Antibody swaps against a DUF4286 family protein

The surface this antibody Fv covers is mainly a helix and the loops that follow it, on a DUF4286 family protein from Actinomycetota. The helix mixes alanines with acidic side chains, while the loops offer methionine, leucine and proline. All structures and binding effects here are computed predictions, not experimental findings.

Target sequence: MPQAVYVVLTSPASPEREDEYNAWYDDVHLPEVTAVPGVTSARRYRMSEAQGRRFAELPGNHRYVALYHLDADDLAGVLDEIAARVADGRIVMSDALGADPAPVAVVFEAF

Starting binder: VH: EVQLQQSGPGLVKPSQTLSLTCAISGDSLKSSLVFWNWIRQSPSRGLEWLGRTYLTFGDSNDYAVSVKSRITINPDTSKNQFSLQLNSVTPEDTAVYYCARQRVLLDFWFASLVFDVWGQGTMVTVSS VL: QAVVTQPASVSGSPGQSITISCTGTSSDIRGWKFVSWYQQHPGKAPKLIIYEASKRPSGISYRFSGSKSGNTASLTISGLQAEDEANYYCSSGPNGNSFGGGTKVTVL

Binder residues are marked heavy or light and numbered sequentially along each chain; unmarked residues are the target's. Initially, CDR-H1 and CDR-H2 meet the helix around D80, E81 and A84, CDR-H3 stretches from A87 to M93 and P103, and CDR-L3 touches D88 and G89. Each step applies its swaps to the template, meaning the best design so far.

Step 1 is heavy W109K in CDR-H3. Put simply, it is predicted to make the binder stick far less tightly. The tryptophan rests on M93, L97 and P103, whereas the lysine variant cannot be placed reliably on the target. A flexible, charged side chain is probably a poor substitute for a ring on this nonpolar patch.

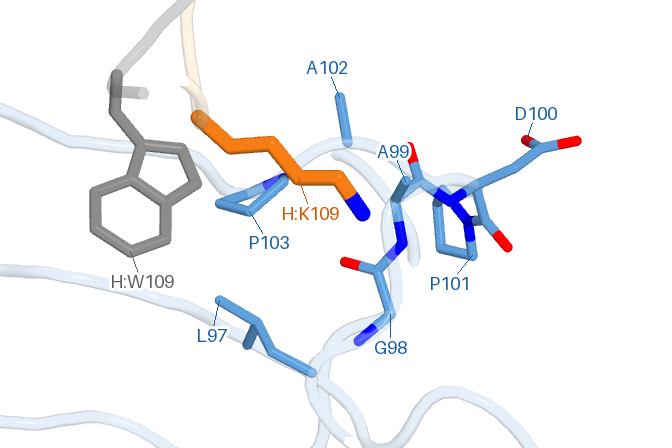
Heavy W109K laid onto the earlier pose near L97 and P103, with the old side chain gray, the new one orange and target residues blue. These views use one predicted model apiece and draw its polar contacts as dashes; some don't hold up in repeat predictions, and the text doesn't count them.

If heavy R52L, heavy F108A and light R30S are introduced together, as in step 2, the prediction is much poorer binding. In the template, heavy F108 lies against A102 and P103, heavy R52 grazes D88, and light R30 has no lasting contact. The variant's binding position is uncertain. Losing the ring may matter, but no single swap can be blamed.

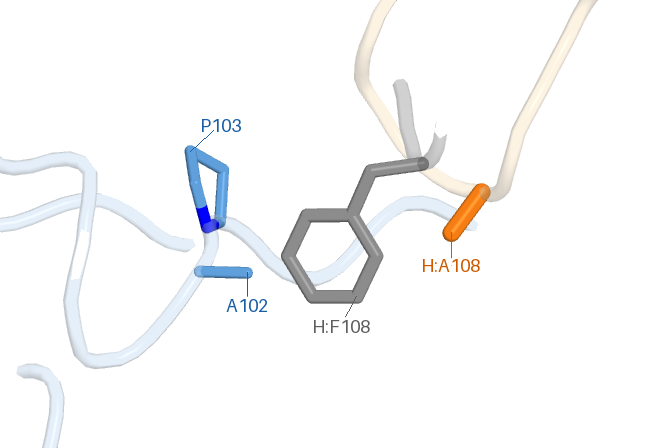
Heavy F108A beside A102 and P103.

Step 3 combines heavy F35S, heavy L113F and light N95D, which sharply lower predicted affinity from the template's baseline. All three original residues touch D88, and the variant has no dependable modelled arrangement. Removing a ring, adding bulk beside A87 or bringing a negative charge toward D88 could each contribute.

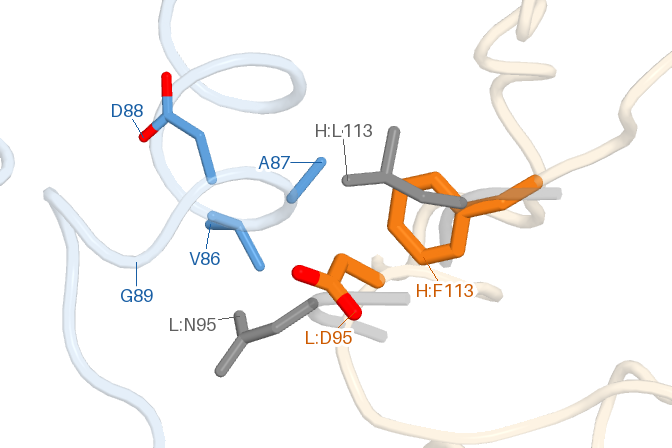
Heavy L113F and light N95D near A87, D88 and G89.

Step 4, heavy S60Y in CDR-H2, gives what is expected to be a far better binder. Serine hardly reaches R90, while tyrosine lies against both D88 and R90. The larger side chain seems to cover surface that was going unused, outweighing the loss of a hydrogen bond between heavy Y54 and E81. This variant becomes the template.

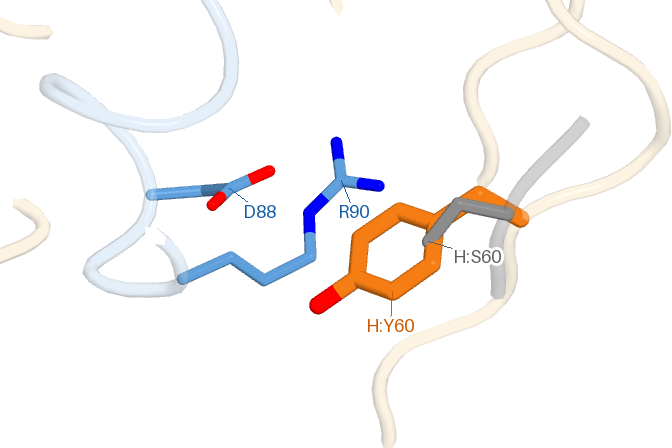
Heavy S60Y with D88 and R90.

The step 5 variant, with heavy F57K, heavy Y60L and heavy F110Y, is modelled to engage the target far less strongly than the template does. Beforehand, heavy F57 contacts P37, G77 and E81, heavy Y60 covers D88 and R90, and heavy F110 meets M93 and L97. No trustworthy placement emerges afterward. Removing two rings and making another more polar plausibly disrupts packing, though the effects cannot be separated.

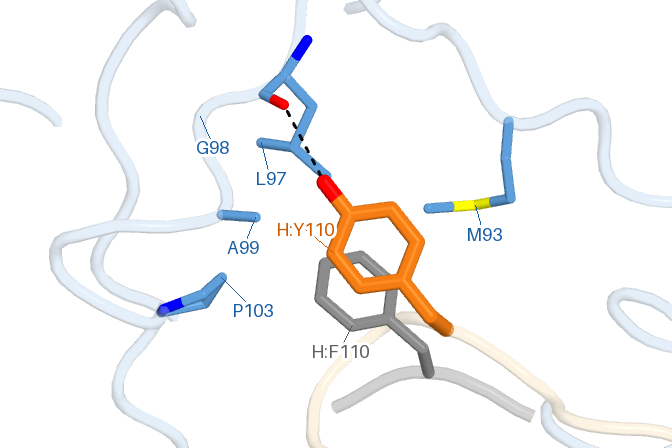
Heavy F110Y near M93, L97 and P103.

In step 6, heavy F35Y, heavy F110W and light N95G leave the antibody a stronger predicted binder. Heavy F35 rests on A84 and D88; the tyrosine stays against D88 and hydrogen bonds to it and to the A84 backbone. Heavy W110 keeps the contact with M93 but here lacks the one with L97. Light G95 trades the asparagine's D88 contact and G89 backbone hydrogen bond for a backbone-to-backbone bond with A87.

Elsewhere, heavy F57 picks up V78 and heavy R52 leaves D88. The new hydrogen bonds may explain the gain, but credit belongs to the set, and all three swaps enter the template.

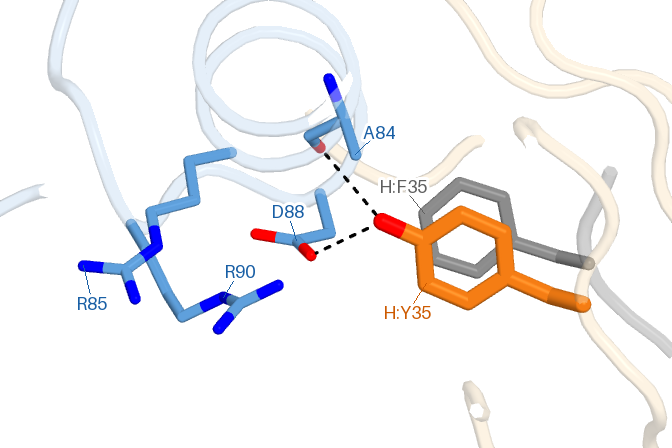
Heavy F35Y beside A84 and D88.

Step 7 is heavy Y54K, which is expected to leave the binder sticking about as before. Tyrosine's contact with A84 gives way to a salt bridge from lysine to E81, and heavy V104 now touches A84. The charge pair may only repay the lost packing and the cost of shedding water. The swap is not kept.

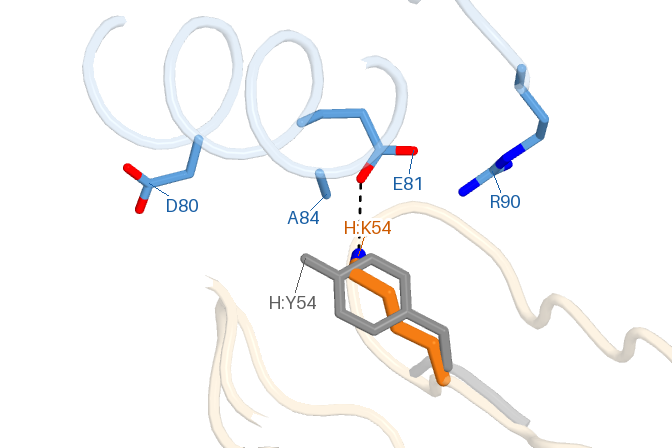
Heavy Y54K near E81 and A84.

If heavy W109Y is introduced, as in step 8, the computed verdict is improved binding. In the current template the tryptophan rests only on P103. Tyrosine retains that contact, reaches Y6, V8, H29 and M93, and hydrogen bonds to H29. Its smaller ring appears to fit this site better while presenting a hydroxyl to the histidine. Heavy Y60 also gains contact with D88 and heavy W110 with A99, while light R30 loses D95. The swap is carried forward.

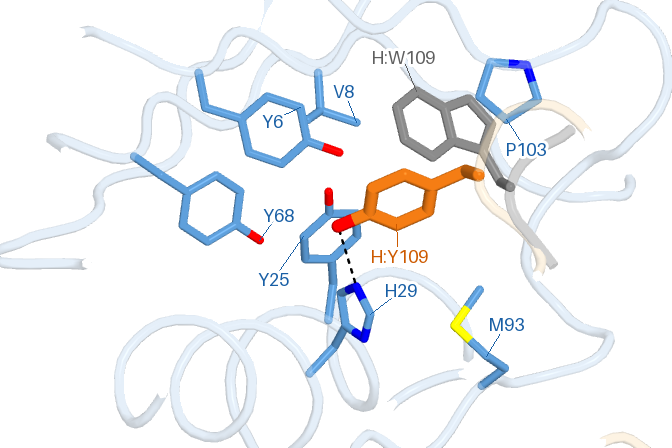
Heavy W109Y among Y6, V8, H29, M93 and P103.

With this template as the baseline, heavy L106I in step 9 keeps predicted affinity about level. The CDR-H3 leucine just brushes A83, and isoleucine settles against it. A little more contact with one alanine apparently adds little, so the template stands.

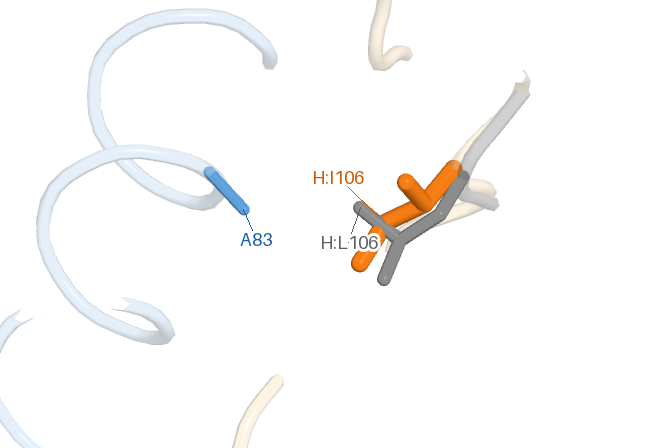
Heavy L106I next to A83.

Step 10, heavy G58E in CDR-H2, is predicted to be a roughly neutral change. Glycine makes no consistent contact, whereas glutamate touches P37 and forms a salt bridge with R85. It also sits close to the negatively charged E81, so attraction and repulsion may cancel. Glycine stays.

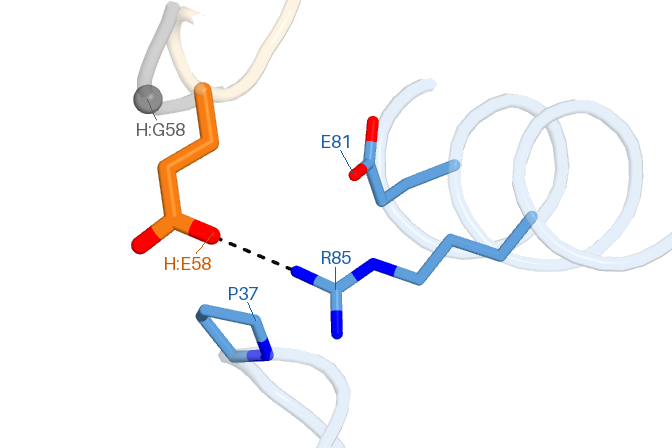
Heavy G58E with P37, E81 and R85.

The light G31N variant of step 11 is computed to engage the target about as strongly as the template does. Neither residue at this CDR-L1 position holds a contact with the target. Neighbouring light R30 gains one with M93, to no evident benefit, and the swap is set aside.

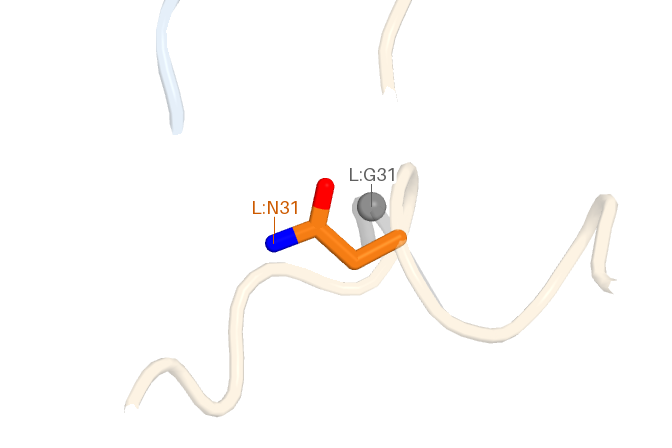
Light G31N, with no target residue close enough to draw.

In step 12, light N97I leaves the antibody about as good a predicted binder as before. This CDR-L3 position makes no lasting target contact as either asparagine or isoleucine, which probably explains why the change in polarity is tolerated. The template is unchanged.

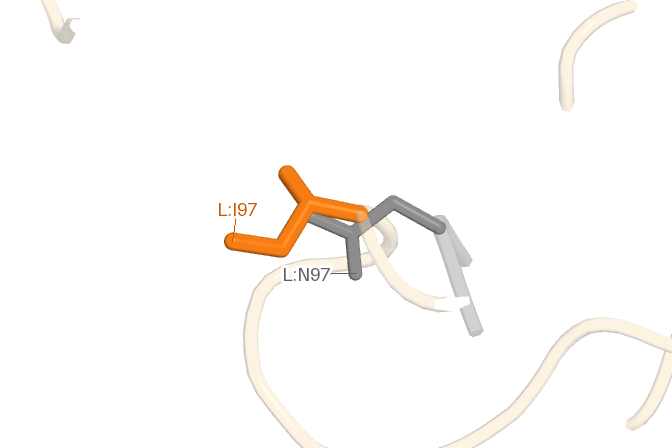
Light N97I, with no target residue near enough to show.

Step 13 is heavy Y109F, and put simply, the binder is expected to stick less tightly. Phenylalanine still meets V8, M93 and P103 but loses Y6 and H29, including the hydrogen bond. Since the side chains differ only by a hydroxyl, that group likely supplies much of tyrosine's advantage. Tyrosine stays.

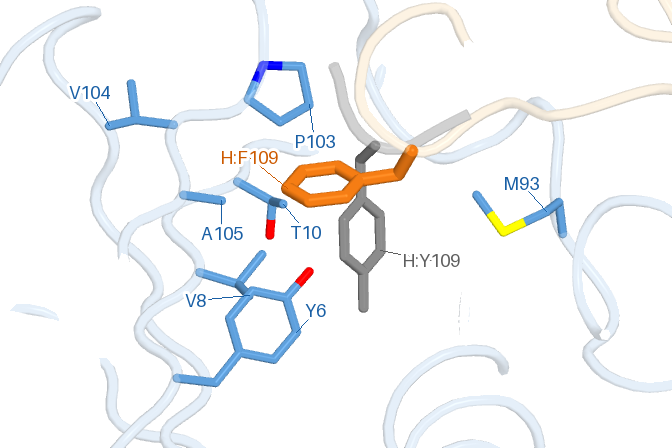
Heavy Y109F near Y6, V8, M93 and P103.

If heavy Y60G is introduced, as in step 14, predicted binding is severely impaired. Glycine gives up the contacts with D88 and R90, and heavy Y54 shifts from A84 to R90 without making up the loss. Together with step 4, this suggests that small residues cannot span the gap. The template keeps its tyrosine.

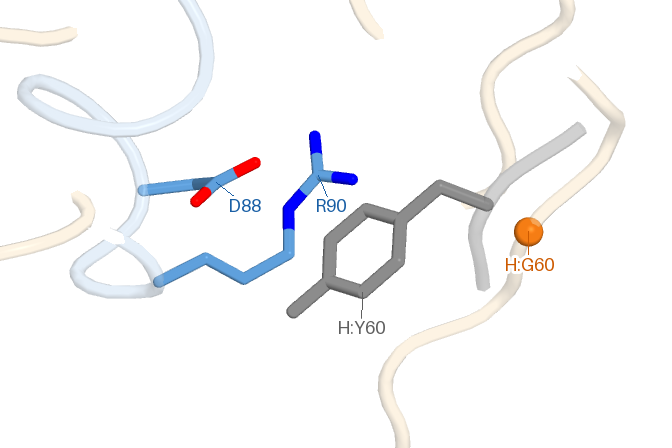
Heavy Y60G beside D88 and R90.

Against the same baseline, heavy L33I in step 15 lowers predicted affinity. Both side chains at this CDR-H1 position lie against D80, so the contacts do not explain the drop. Leucine is retained.

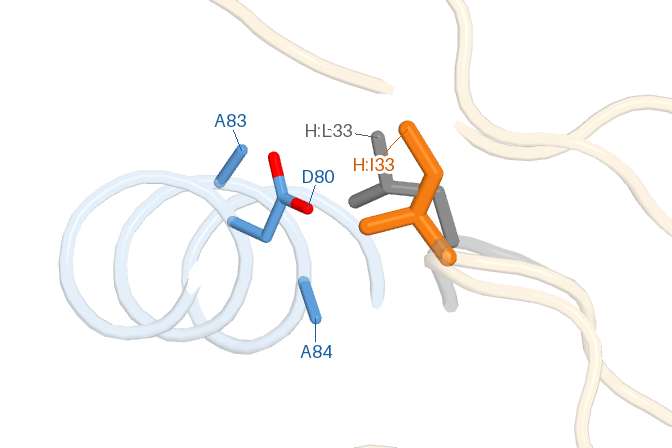
Heavy L33I near D80, A83 and A84.

The best design overall is the template from step 8, which carries heavy F35Y, heavy S60Y, heavy W109Y, heavy F110W and light N95G. It is predicted to bind far better than the starting design, and its interface is modelled with confidence.

Final binder: VH: EVQLQQSGPGLVKPSQTLSLTCAISGDSLKSSLVYWNWIRQSPSRGLEWLGRTYLTFGDYNDYAVSVKSRITINPDTSKNQFSLQLNSVTPEDTAVYYCARQRVLLDFYWASLVFDVWGQGTMVTVSS VL: QAVVTQPASVSGSPGQSITISCTGTSSDIRGWKFVSWYQQHPGKAPKLIIYEASKRPSGISYRFSGSKSGNTASLTISGLQAEDEANYYCSSGPGGNSFGGGTKVTVL

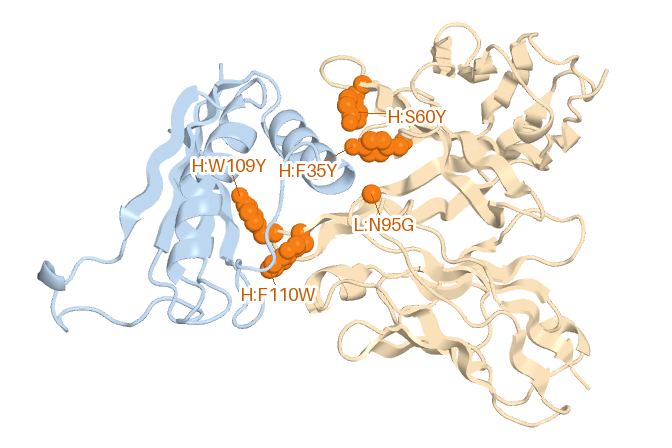
The whole final complex, with the target pale blue, the binder pale orange and side chains that differ from the start as orange spheres.

For this target, the predictions favor aromatic side chains at two sites. Heavy position 109 does best with tyrosine, whose ring meets V8, M93 and P103 and whose hydroxyl can bond to H29; tryptophan and phenylalanine do less well, and lysine fares far worse than tryptophan. Heavy position 60 favors tyrosine across D88 and R90 by a wide margin over serine or glycine. Heavy Y35, heavy W110 and light G95 are favored as a group, supplying hydrogen bonds to A84, A87 and D88 and packing around M93.

The predictions also favor keeping leucine at heavy position 33, against D80. Heavy F57, heavy F108 and heavy L113 are sensible to preserve, although the evidence comes only from combined swaps. Avoid replacing the rings at heavy positions 60 and 109 with tiny or charged residues respectively, and expect little from adding salt bridges to E81 or R85, or from changing light positions 31 and 97, which lie off the contact surface.